The target is the bacterial protein HicA.

Target sequence: MSSAPEPVSLNNHHRDTLVKIFQHPTSHNIEWNDVVSLLTVTGSIDEHRDGKFEVHLETEVRYLDRPKHKDIDVQMVVDLRHMLTDAGYGPEVDRLIDKGAED

Starting minibinder sequence: SMLNRMREEFYEFMEEMIEEYKAGPFGPELLKALRLSLNRAKSPELIVEVFERFSRMLILKLVENNGMSKKEAKKLKKKLDDKVEEVMAAQ

Predicted structure:
Amino acid sequence: MSSAPEPVSLNNHHRDTLVKIFQHPTSHNIEWNDVVSLLTVTGSIDEHRDGKFEVHLETEVRYLDRPKHKDIDVQMVVDLRHMLTDAGYGPEVDRLIDKGAED
Amino acid sequence: SMLNRMREEFYEFMEEMIEEYKAGPFGPELLKALRLSLNRAKSPELIVEVFERFSRMLILKLVENNGMSKKEAKKLKKKLDDKVEEVMAAQ
């Protein structure tokens, strides 16, 4: 078998970005470049000619707009939480189940 | 190899859980993605991380789409965690 490249895993920077995305209260200090880095490792992200970014995470396909500033806004944080949770990167199932049970 | 045995054990168990809990159209999609991600994982630790991540994906979908109760979700979580222990002990 020919040599295979070493698999890419989340480094500490990627894990820090994940923590910021899921922290409460919502962080205002998440840079778009850090989001792109995370999405490149967890899946793929491609810019279309209309300026939208197509993101694939496992079974999910979503579209993001380029942010106006280097830091992402609250709506994008919420969108990222949904995408990453659906791909299994979010909080542990027990926390999600317990939160729902409180309803 | 050891890694391939781990991948096959986890893949087959996920397939069994998808069948047992009737995951519907999400099941085949999840299995396809799981196979790819397991093959990219080049250490026992990464293989376990992949399986655990996909376990969360399955449970979430069963809760959202199939009305799985929180009690049943906890039971499935335990089955999946027990499989990790079983596979790791066999290595």
């Amino acid at each position: 078998m020919s040599s295979a490249p070493e698999p890419v895993s989340l480094n500490n920077h990627h894990r820090d970005t994940l923590v910021k995305i899921f922290q409460h209260p919502t962080s205002h200090n998440i840079e778009w470049n850090d989001v792109v880095s995370l999405l490149t490792v967890t899946g793929s992200i491609d810019e279309h000619r209309d300026g939208k970014f197509e993101v694939h995470l496992e079974t999910e396909v979503r579209y993001l707009d380029r942010p106006k500033h280097k830091d992402i806004d609250v709506q994008m944080v919420v969108d990222l939480r949904h995408m990453l949770t659906d791909a299994g990167y979010g909080p542990e199932v027990d926390r999600l189940i317990d939160k729902g049970a409180e309803d | 190899s050891m890694l391939n045995r781990m991948r096959e054990e986890f893949y087959e168990f996920m397939e069994e859980m998808i069948e047992e809990y009737k995951a519907g159209p999400f099941g085949p999609e999840l299995l396809k993605a799981l196979r790819l991600s397991l093959n990219r994982a080049k250490s026992p630790e990464l293989i376990v991380e992949v399986f655990e991540r996909f376990s969360r994906m399955l449970i979430l979908k069963l809760v959202e789409n199939n009305g799985m109760s929180k009690k049943e979700a906890k039971k499935l979580k335990k089955k999946l965690d027990d499989k990790v222990e079983e596979v790791m002990a066999a290595q």

All structures here are computational predictions, and each outcome is calculated from the modelled interface rather than measured.

## Round 1: R53->I

The mutation R53->I, in binder helix 3, is predicted to be strongly deleterious. In the starting design, R53 forms a salt bridge with target E58, hydrogen-bonds to Y89 and the backbone of A87, and lies against A87, G88 and Y89. An isoleucine side chain can make none of these polar bonds, which may explain why the variant cannot be placed reliably on HicA. The starting design remains the template, the design on which further mutations are made.

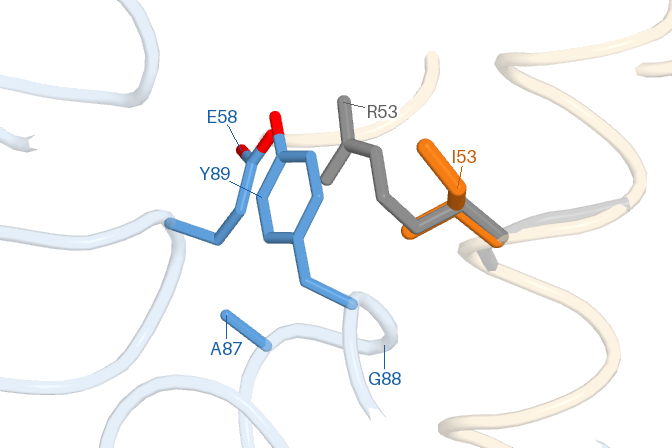
R53->I is overlaid on the template's pose, with the old side chain gray, the new one orange, and target E58, A87, G88 and Y89 blue. Dashes in these pictures mark polar contacts in a single prediction; the text counts only contacts that most of the models share.

## Round 2: R56->M

With R56->M, a turn further along helix 3, predicted binding is greatly reduced. R56 donates a hydrogen bond to the backbone of target G88 and rests against G88 and V93. Methionine is long and flexible but has no donor, and the binding mode becomes uncertain, suggesting that nonpolar contact alone is insufficient here.

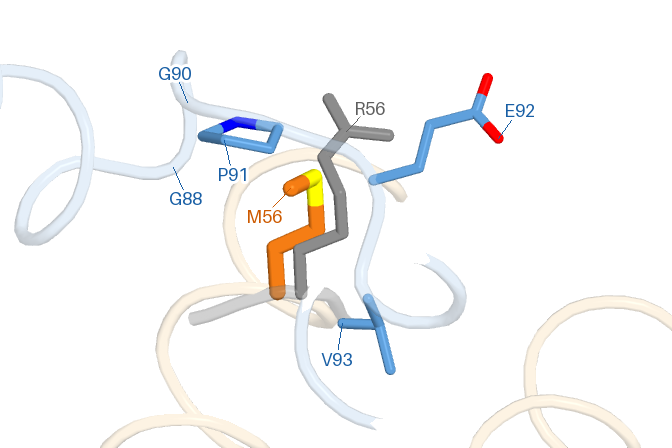
R56->M is shown beside target G88, P91, E92 and V93.

## Round 3: R53->F

The R53->F variant scores far below the template. A phenyl ring could in principle lie against target Y89, but it cannot pair with E58 or hydrogen-bond to the A87 backbone. As with isoleucine, no dependable complex emerges.

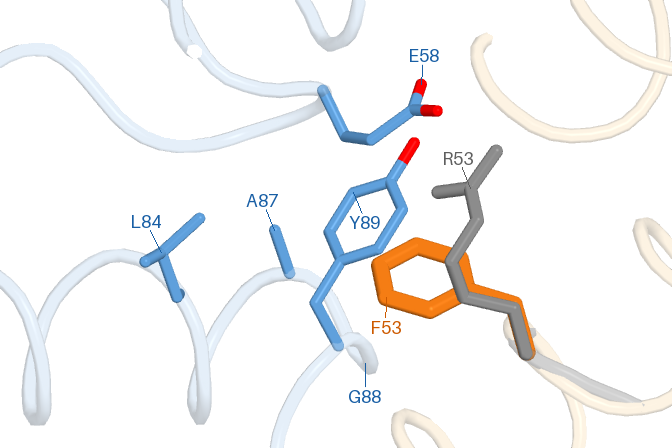
R53->F is superimposed on the template's pose among target E58, A87, G88 and Y89.

## Round 4: K42->W and M57->D

Combining K42->W in a binder loop with M57->D in helix 3 is predicted to be severely damaging. In the template, K42 touches target P7, and M57 sits against E58 and A87. The variant has no well-defined placement. Repulsion between the new aspartate and target E58 is a plausible cause, although the bulky tryptophan may also contribute.

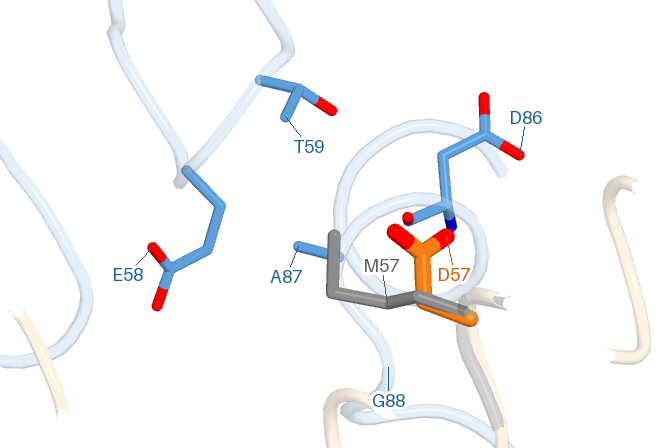
M57->D is laid onto the template's pose near target E58, D86 and A87.

## Round 5: K42->F and A73->L

A binder carrying K42->F and, in helix 4, A73->L is less likely to bind, by the model. Position 42 shifts its contact from target P7 to E6, while L73 meets target I97 as alanine did. Binder L46 also reaches E6, and binder K74 reaches I97. These added contacts do not explain the decline, and the pair is discarded.

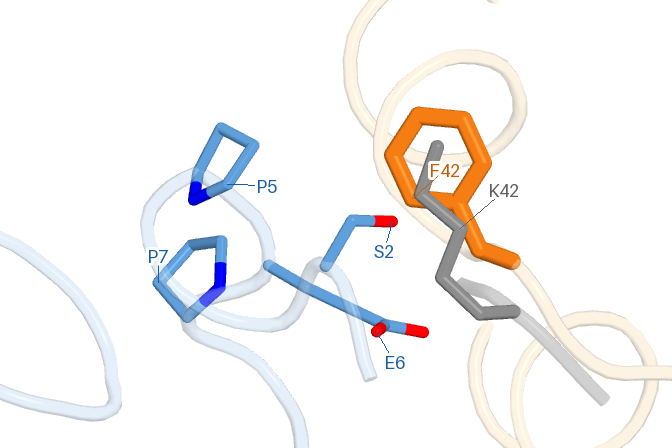
K42->F appears beside target P5, E6 and P7.

## Round 6: R56->W

Predicted binding falls sharply with R56->W, and the binder's position on HicA is left unresolved. Tryptophan has a hydrogen-bond donor, but its rigid ring may be unable to reach the target G88 backbone as arginine does. Like methionine, it also removes a positive charge near an acidic stretch of the target.

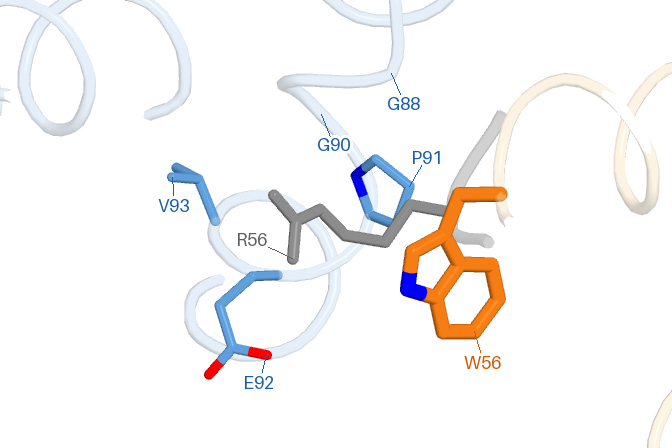
R56->W is drawn with target G88, P91, E92 and V93.

## Round 7: A33->Y and F54->N

Together, A33->Y in helix 2 and F54->N in helix 3 are predicted to be highly deleterious. A33 only grazes target E58 and T59, while F54 lies against E58. Tyrosine may crowd this target loop, and asparagine may remove support from it, but the model offers no trustworthy complex and neither mutation is tested alone.

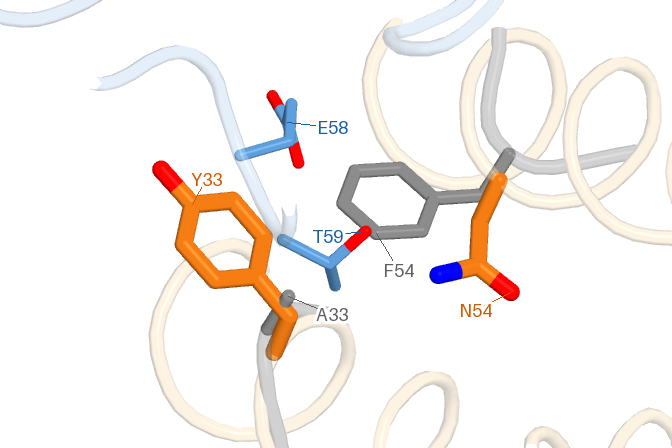
A33->Y and F54->N are shown with target E58 and T59.

## Round 8: M57->F

On its own, M57->F scores far below the template. Methionine fits against target E58 and A87, whereas the phenylalanine variant finds no convincing arrangement. Both side chains are hydrophobic, so this site probably depends on methionine's slim, adaptable shape.

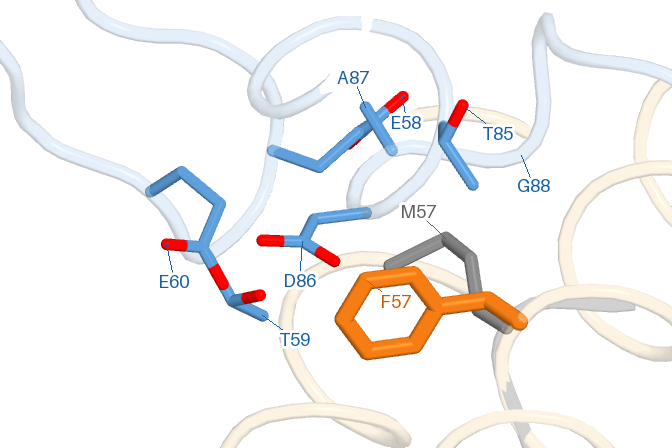
M57->F is overlaid on the template's pose near target E58, T59 and A87.

## Round 9: E29->L

The helix 2 mutation E29->L makes binding much less likely, by the model. E29 has only a glancing contact with target T59, yet replacing it leaves the complex poorly determined. The contacts do not account for so large an effect, and the starting design is still the template.

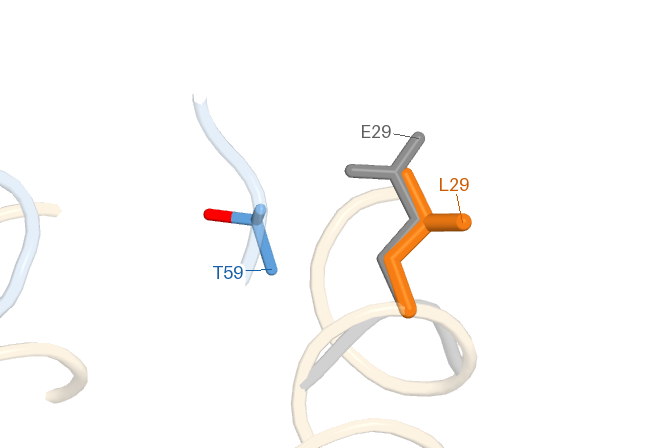
E29->L is superimposed on the template's pose beside target T59.

## Round 10: L36->R

L36->R, also in helix 2, is predicted to be beneficial. Leucine has no persistent target contact, while arginine just reaches E58. No salt bridge is modelled for it, so the gain may reflect longer-range attraction to this acidic loop. Elsewhere, binder V63 and K70 settle against target L96, and binder K77 replaces K70 and A73 on I97. This variant becomes the template.

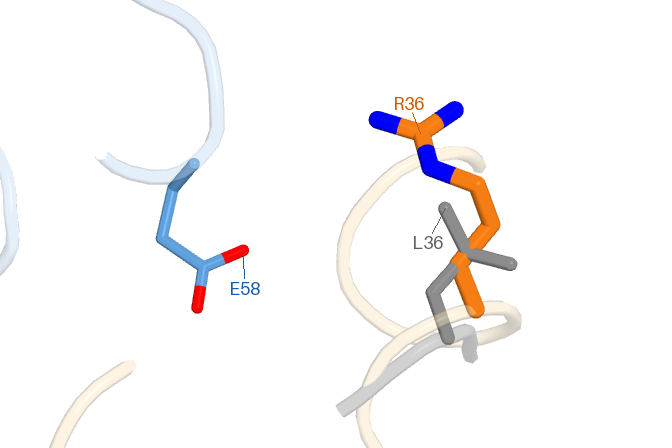
L36->R is shown near target E58.

## Round 11: E29->K and R40->P

Predicted binding is reduced by the helix 2 pair E29->K and R40->P. Position 29 lies against target T59 before and after, and P40 meets P7 where arginine only skimmed P5, E6 and P7. Binder K61 gains a salt bridge to target E60, but R53 loses its close fit against E58, and V63 and K70 leave L96. Proline may distort the helix, though the charge reversal could also matter. Neither mutation is kept.

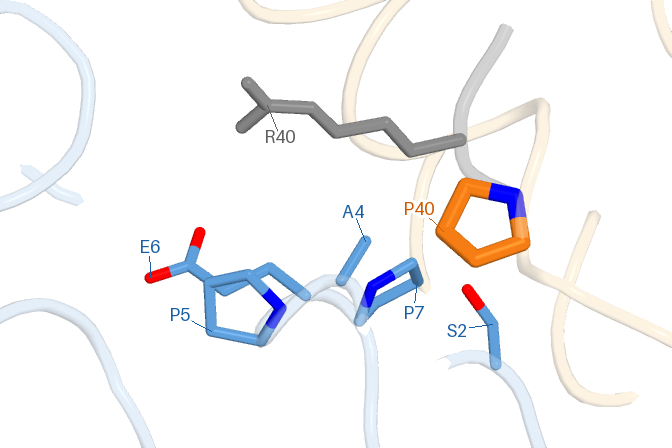
R40->P appears alongside target P5, E6 and P7.

## Round 12: E15->L and R36->L

E15->L in helix 1, together with the reversion R36->L, scores below the template. Position 15 makes no lasting target contact in either form, and L36 gives up the light touch on target E58. A new bridge from binder K61 to target E60 does not compensate. The result agrees with round 10, although E15->L may share responsibility, and the template keeps R36.

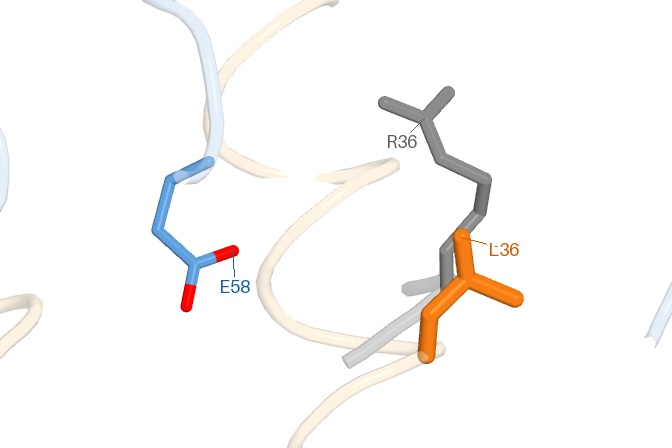
R36->L is drawn next to target E58.

## Round 13: R53->L and L60->M

The helix 3 mutations R53->L and L60->M are predicted to be very damaging, and no reliable binding mode remains. Leucine cannot reproduce the bonds from R53 to target E58, A87 and Y89. Given rounds 1 and 3, that loss is probably sufficient, so little can be inferred about L60, which rests on target T85 in the template.

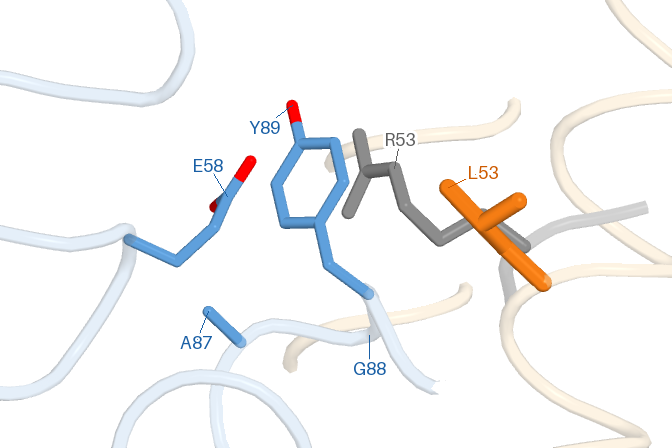
R53->L is shown among target E58, A87, G88 and Y89.

## Round 14: E64->R and N66->S

With E64->R in helix 3 and N66->S in the following loop, predicted binding is improved. E64 holds a negative charge close to target D86, and arginine turns that likely repulsion into a salt bridge. Binder K61 also pairs with target E60. Position 66 has no stable target contact either way, making the charge reversal the likelier cause, though it is not isolated. Both mutations enter the template.

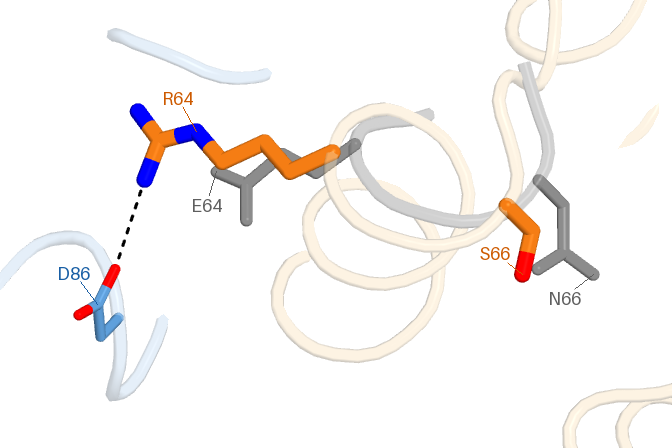
E64->R and N66->S are shown with target D86.

## Round 15: R53->Q

R53->Q is predicted to be strongly deleterious. Glutamine still hydrogen-bonds to target E58 and the A87 backbone and lies against G88 and Y89, but the salt bridge is gone. Binder K42 also loses contact with target E6, and L60 with V93. Since hydrogen bonding does not rescue the position, arginine's charge and reach both appear important.

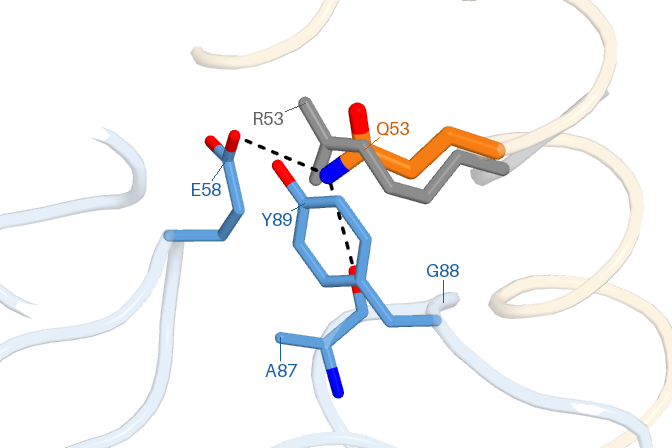
R53->Q is drawn with target E58, A87, G88 and Y89.

## Round 16: K70->R and K74->T

The helix 4 pair K70->R and K74->T is predicted to be roughly neutral. R70 keeps the contact with target L96 and adds K99, while T74 touches I97 as lysine did. Binder R64 gains a salt bridge to target E92, but V63 parts from L96. These shifts may offset one another, and the template stays as it is.

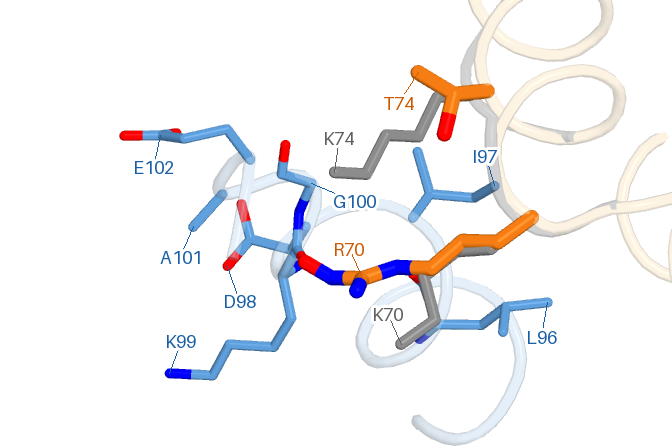
K70->R and K74->T appear beside target L96, I97 and K99.

## Round 17: K61->R and K74->V

Pairing K61->R in helix 3 with K74->V in helix 4 is predicted to be advantageous. Position 61 trades its salt bridge with target E60 for a marginal contact, while valine extends the footprint of position 74 from target I97 to G100 and A101. Binder R64 bridges to target E92, and binder K71 meets D103. Valine plausibly suits this nonpolar face of the target helix, but the two mutations cannot be credited separately. Both are kept.

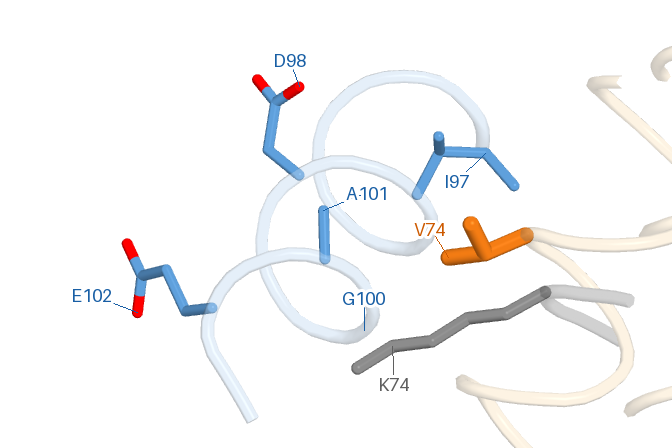
K74->V is shown against target I97, G100 and A101.

## The resulting design

The best design is that of round 17, which carries L36->R, K61->R, E64->R, N66->S and K74->V. It scores far above the starting design, and its interface is predicted with confidence.

Final sequence: SMLNRMREEFYEFMEEMIEEYKAGPFGPELLKALRRSLNRAKSPELIVEVFERFSRMLILRLVRNSGMSKKEAVKLKKKLDDKVEEVMAAQ

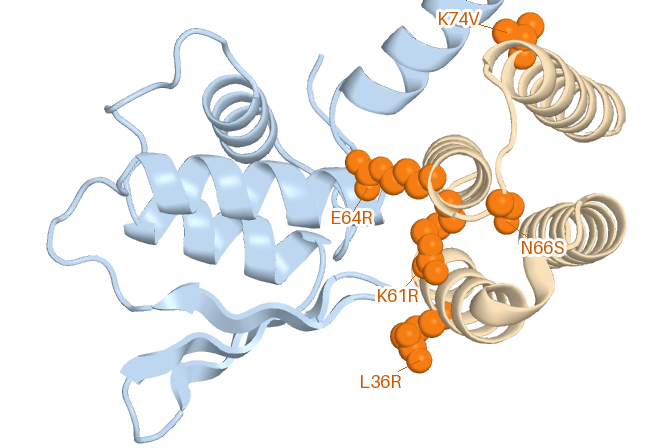
The final complex has the target in pale blue and the binder in pale orange, with side chains that differ from the start as orange spheres.

The predictions favor an interface built on binder helix 3, set against the target loops around E58 and G88. Position 53 calls for arginine, which links target E58 to A87 and Y89; hydrophobic replacements and glutamine all fare much worse. Position 56 likewise prefers arginine, bonded to the target G88 backbone, over methionine or tryptophan, and position 57 prefers methionine to phenylalanine. Binder F54, I59, L60 and V63 provide the surrounding nonpolar contact, and S37 hydrogen-bonds to target E58, although none of these is tested alone.

Around this core, the model favors positive charge near the target's acids, with R36 near E58 and R64 paired with D86 and E92. It also appears to favor a compact hydrophobic residue at binder position 74, facing target I97, G100 and A101. The predictions argue against replacing the central arginines or putting leucine at binder position 29. Less certainly, because the evidence comes from paired mutations, they disfavor aspartate at 57, asparagine at 54, proline at 40, and aromatic rings at 33 or 42.